Antibody Fv design against a cupin domain-containing protein

The starting design is a 220-residue antibody Fv that sits against a cupin domain-containing protein from Pseudomonadota, meeting its loops and strands with both VH and VL. All structures, and all judgments of whether a swap strengthens, weakens or preserves binding, are computed rather than measured.

Target: MDSEGMTVAVAKKDQARYVEGRRAFFKYRDLGVTDATHRRIRAQITEAETGMSKPTGWHVHKCEAQFVYMLNGWVDLEFADRKVRLSAGDSILIPGGTPHNETGTSDTFELLEISLPADMGTEPCAPPAGH

Starting design: VH: DVQLQESGPSLVKPSQTLSLTCSVTGDSHTNGIWSWIRKFPGNRLEYMGYVLDSGTTSYNPSLKSRISITRDTSKNQYYLDLNSVTTEDTATYYCANSQQSYWGQGTLVTVSA VL: DIVLTQSPATLSVTPGNSVSLSCRASQSVGQHVHWYQQKSHESPRLLIKYVWLRHSGIPSRFRGRGRGTRFRLSINSVETEDFGMYFCQQSKENPETFGGGTKLEIK

Structure prediction before any mutation:
């Protein structure tokens, strides 16, 4: 383990730092983890006051793994073999290279997203057979 | 753990189609990126492309007109077809999975008249 | 295509000494660099994903660092089993590409 390159990071909600993200109408709250881990891990909060109106489209992430924990609201996901709704208290690990599609959200939601590494690539892909 | 094994001809004539099979055994929880990679004489590695469990493919642009990678999940097999081969396609062919965490043993394919 | 240039082409080392292998990308690949070892008559073996993440079972004497266009693989206290070819790979853009390799050999 190479913890010598890491520092303690504290992110207080009442001192929130928002950053740009993939969608302009969502808010992304930085938690200081990317800098503290020298980009080994990214952790951020995604907050929405207006949910998505259309699916994101089928895609894969170029990463080791992505982890999502729902704080409130819900998100619907579709995989080649199943459909999943994540509500408050639910979580999911999505390994890199796994095709999936976010098909819906509540109007408001809040989630924690963690990725390994912090630079998480995203590439669109064709829908799986039968989708 | 996942185990991969390439099979197919070791000799192919120019202008023919090189067809290889990758047989997969072991834990099926591995993510669905199934790749083909080849190593030319002289230690040069070339990433050829992949197929996902969904059937989605991605190909090296230099091979796009000649390559097809397909899968049969019911048999746990993935296939490479490379059309119109020349002697420059002589290489050791590997199948690999999970961002190349698992590799087959490799199979030498010689293209010769 | 993104070209990965590995240096040196050959590195001679006495077991017990430490070495550092270089991989340079022709354009930024972020953290999407991976390292492989290949011994004679064997398939490549994944050592490190995403610059620094050691694959399961890889000894801690193997360490990676870098970002953007410059990357290194370090091997502390080289053991006789470590001799062979080492390749870096980028997975940022299609086509994914490999470096030309560094041969690590006994001095």

Numbering is sequential along each chain, and residues without a VH or VL label belong to the target. VH CDR-H2 lies against V60, P99, C125 and P128, while CDR-H3 reaches C63. VL covers R39, R40, K62 to E64, P117 and D119, with a salt bridge from framework residue VL K49 to E64.

Round 1 combines VH T30R, VH N31Q, VH S54T and VL S91N. Beforehand, VH T30 has no lasting contact, VH N31 grazes P95, G96 and T98, VH S54 rests on P99 and P128, and the VL S91 backbone hydrogen-bonds to K62. Scoring the set suggests better binding, and it becomes the working design. The swapped positions behave much as before, while VH L52 gains contact with C125. No single swap can be credited.

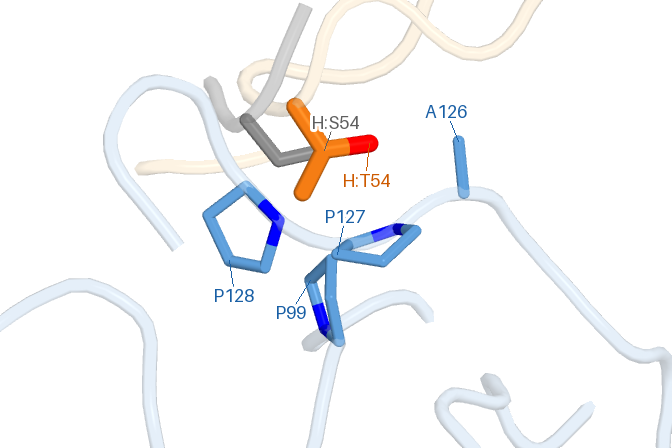
VH S54T near P99 and A126 to P128, with the old side chain gray, the new one orange and target residues blue. In every panel, a dashed line is a polar contact in that particular model; the text counts only contacts that most of the models share.

Round 2 tries VL W52Q in CDR-L2, where the tryptophan leans on R40. Per the model, the swap probably leaves affinity about the same, and it is not kept. Glutamine still meets R40 and hydrogen-bonds to the H38 backbone, which may offset the loss of the ring.

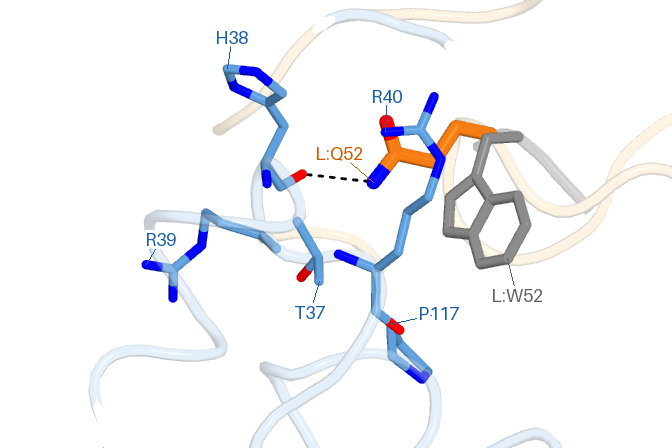
VL W52Q beside H38, R39 and R40.

Round 3 makes VL L53H, replacing a CDR-L2 leucine that lies against E64. With this swap, predicted affinity falls, so leucine stays. Histidine contacts L116 instead, and may be less suited to covering the aliphatic part of E64.

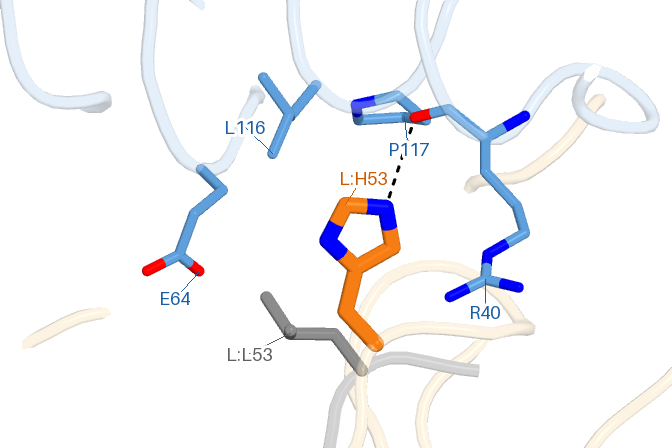
VL L53H with R40, E64, L116 and P117.

Round 4 tests VH Q99F in CDR-H3, where glutamine hydrogen-bonds to the C63 backbone. Carrying the swap, the modelled complex appears more stable than with the working design, and phenylalanine is adopted. The ring settles against K62, G96 and G97, and VH Q31 gains a hydrogen bond to the G96 backbone. Glycines leave the main chain exposed, so a flat ring plausibly gains more there than the old hydrogen bond supplied.

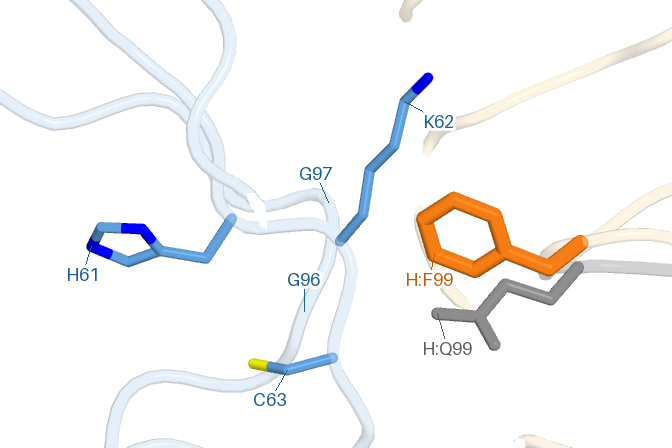
VH Q99F among K62, C63, G96 and G97.

Round 5 introduces VH T54R in CDR-H2, where threonine rests on P99 and P128. Scoring it suggests poorer binding, and it is dropped. Arginine reaches the backbones of A80 and A129 but leaves P99, and VH T56 loses C125. A compact residue probably fits the proline surface better than a long, flexible one.

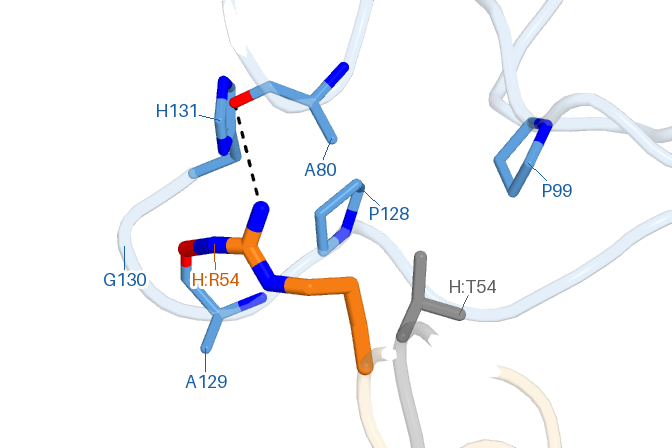
VH T54R near A80, P99, P128 and A129.

Round 6 tries VL Y50L. This CDR-L2 tyrosine lies across K62, C63 and P117 and hydrogen-bonds to the C63 backbone. Per the model, the swap probably lowers affinity sharply, so tyrosine remains. Leucine retains only P117, likely because it has neither the reach nor a polar group for the backbone.

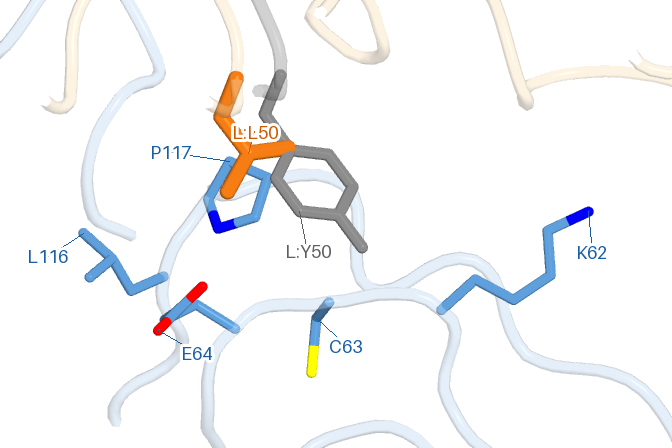
VL Y50L facing K62 to E64 and P117.

Round 7 makes VL Q31W in CDR-L1. The glutamine hydrogen-bonds to the backbones of R39 and D119 and also touches P117. With tryptophan, predicted affinity falls steeply, and the swap is discarded. The indole lies against H38 and R39 without those hydrogen bonds, apparently undoing a polar bridge between two target loops.

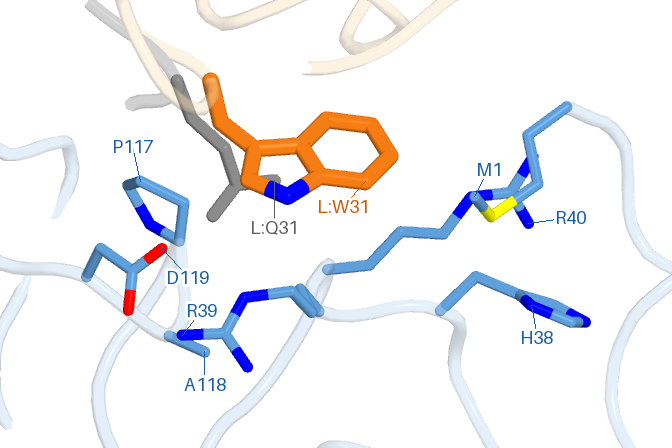
VL Q31W with H38, R39, P117 and D119.

Round 8 tests VH T56S in CDR-H2, where threonine touches C125 and hydrogen-bonds to the A126 backbone. Carrying serine, the complex is predicted to be more stable, and the swap joins the working design. Serine keeps the hydrogen bond and nestles against A126, while VH L52 picks up C125 and VL W52 picks up L116. Removing the methyl group may let the loop seat more closely.

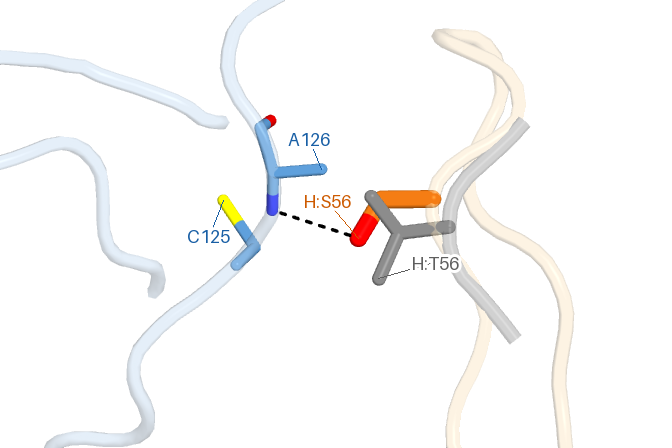
VH T56S beside C125 and A126.

Round 9 applies VH S56I to the serine now bonded to the A126 backbone. Scoring this swap suggests weaker binding, so serine is retained. Isoleucine contacts P99, C125 and P128, but the hydrogen bond disappears, VH L52 loses C125 and VH T54 loses P128. Together with threonine, this points to a preference for a hydroxyl with little bulk.

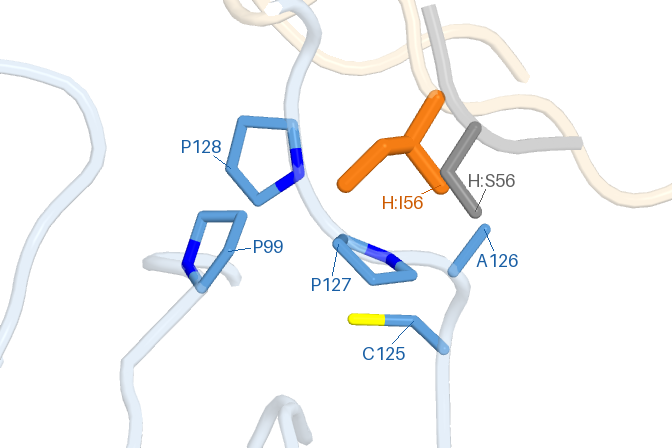
VH S56I near P99, C125, A126 and P128.

Round 10 combines VH G32D, VH T54L, VL K49E and VL Y50L. In the working design, VH G32 skims G97, VH T54 meets P99 and P128, VL K49 pairs with E64, and VL Y50 spans K62 to E64 and P117. Per the model, the set probably lowers affinity greatly, and none of it is kept. The variant cannot be placed reliably, so its contacts are unknown. VL Y50L is already unfavorable alone, and VL E49 could repel E64, but the share of each swap is unresolved.

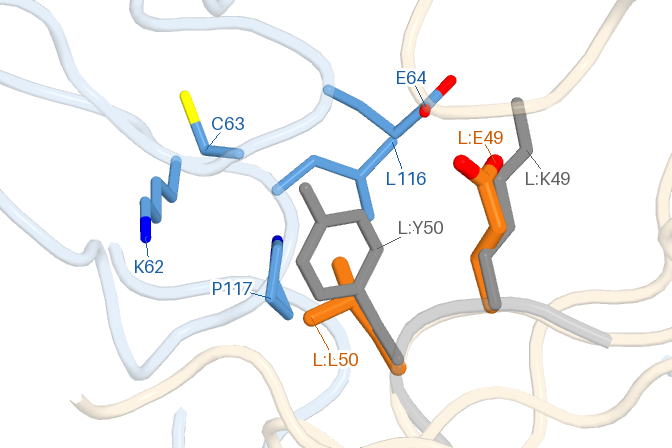
VL Y50L and VL K49E, laid onto the earlier design's pose, near K62 to E64 and P117.

Round 11 tries VL Y50D, again replacing the tyrosine that bonds to the C63 backbone. With aspartate, expected affinity falls, and the working design stands. Only P117 stays in contact, and VL H32 trades its hydrogen bond to the K62 backbone for one to D119. Aspartate is probably too short to span the site.

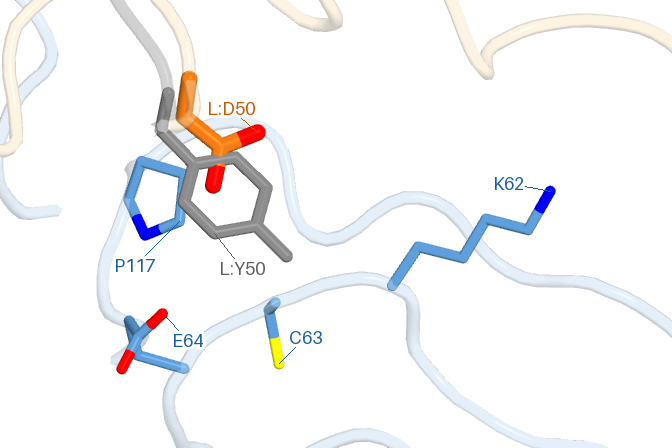
VL Y50D facing K62, C63, E64 and P117.

Round 12 groups VH Q31L, VL G30S, VL H32Y and VL K49R. Going in, VH Q31 bonds to the G96 backbone, VL G30 brushes D119, VL H32 touches D119 and bonds to the K62 backbone, and VL K49 pairs with E64. Carrying these swaps, the modelled complex appears far less stable, and all are set aside. VL S30 bonds to D119, VL Y32 bonds to the D119 and G121 backbones, and VL R49 keeps the salt bridge. However, the old bonds to G96 and K62 vanish, and VH F99 comes off K62. These losses may outweigh the gains, though no swap is isolated.

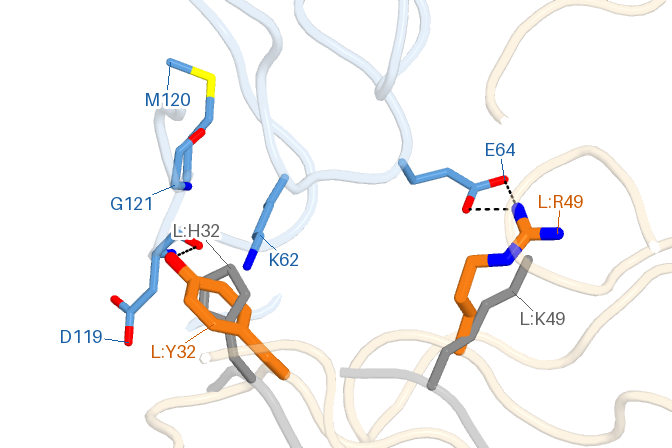
VL H32Y and VL K49R with K62, E64, D119 and G121.

Round 13 makes VH F99E, replacing the ring that covers K62, G96 and G97. Scoring it suggests much poorer binding, so phenylalanine stays. Glutamate only grazes K62 and C63, and a salt bridge between VL E96 and K62 is lost. Despite the nearby lysine, this spot seems to suit a broad nonpolar face better than a carboxylate that must shed water.

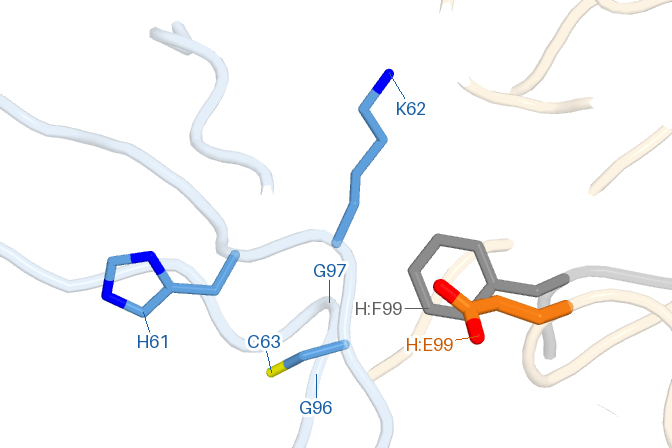
VH F99E among K62, C63, G96 and G97.

Round 14 tests VL Y50H at the tyrosine covering K62 to E64 and P117. Per the model, it probably reduces affinity, and it is not adopted. Histidine keeps much of the packing but loses K62, and bonds to the backbone of E64 instead of C63. Leucine and aspartate also miss K62 and the C63 bond, suggesting that tyrosine's length and hydroxyl both matter. The contacts do not clearly explain why leucine fares worst.

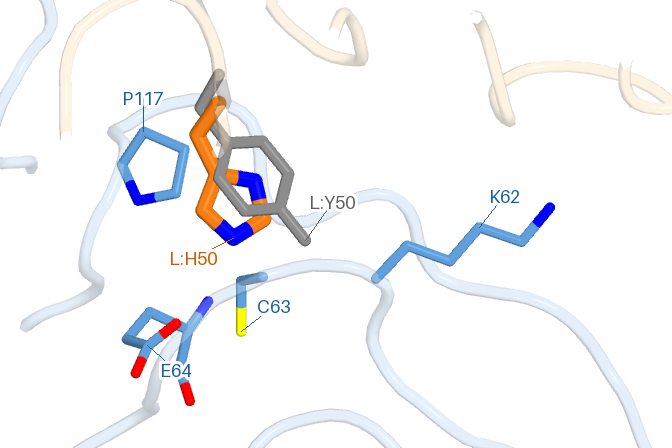
VL Y50H against K62, C63, E64 and P117.

Round 15 introduces VH L52Q in CDR-H2, where leucine rests on C125. With glutamine, computed affinity drops a long way, and leucine is kept. The new side chain hardly reaches V60 or C125, and both the VH Q31 bond to G96 and the VL E96 salt bridge disappear. An amide likely suits this hydrophobic patch poorly and unsettles the wider interface.

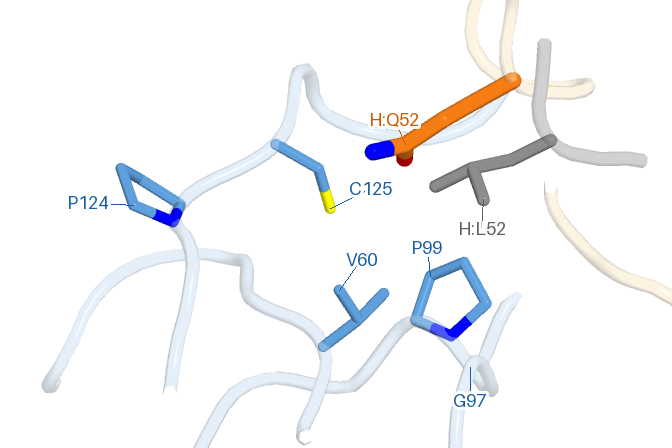
VH L52Q near V60, P99 and C125.

The best design overall is the working design from round 8, carrying VH T30R, VH N31Q, VH S54T, VH T56S, VH Q99F and VL S91N. It is predicted to bind far better than the start, with moderate confidence in the modelled interface.

Final design: VH: DVQLQESGPSLVKPSQTLSLTCSVTGDSHRQGIWSWIRKFPGNRLEYMGYVLDTGSTSYNPSLKSRISITRDTSKNQYYLDLNSVTTEDTATYYCANSFQSYWGQGTLVTVSA VL: DIVLTQSPATLSVTPGNSVSLSCRASQSVGQHVHWYQQKSHESPRLLIKYVWLRHSGIPSRFRGRGRGTRFRLSINSVETEDFGMYFCQQNKENPETFGGGTKLEIK

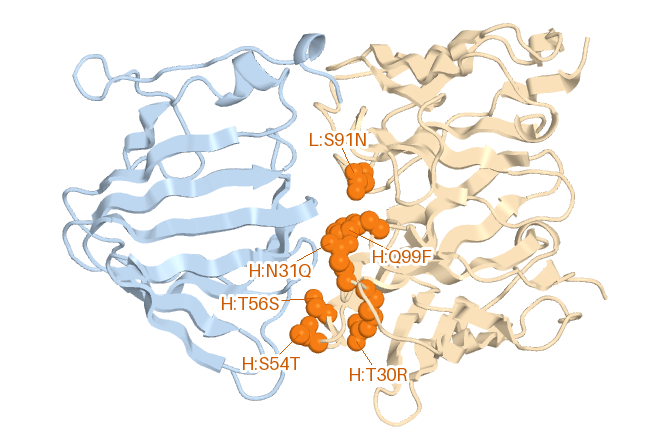
The final complex, with the target pale blue, the binder pale orange and side chains that differ from the start as orange spheres.

Against this target, the predictions favor side chains that cover or hydrogen-bond to exposed backbone. On VH, that means phenylalanine at 99 over K62, G96 and G97, a small hydroxyl at 56 for A126, hydrophobic leucine at 52 beside C125, and probably a compact residue at 54 by the prolines. On VL, they favor tyrosine at 50 across K62 to E64, glutamine at 31 between R39 and D119, and leucine over histidine at 53, while 52 tolerates glutamine. The salt bridges from VL K49 to E64 and VL E96 to K62 belong to the favored interface, though neither is tested alone. The predictions disfavor an acid at VH 99, an amide at VH 52, extra bulk at VH 54, VH 56 or VL 31, and shorter replacements for VL Y50, even where these make new contacts.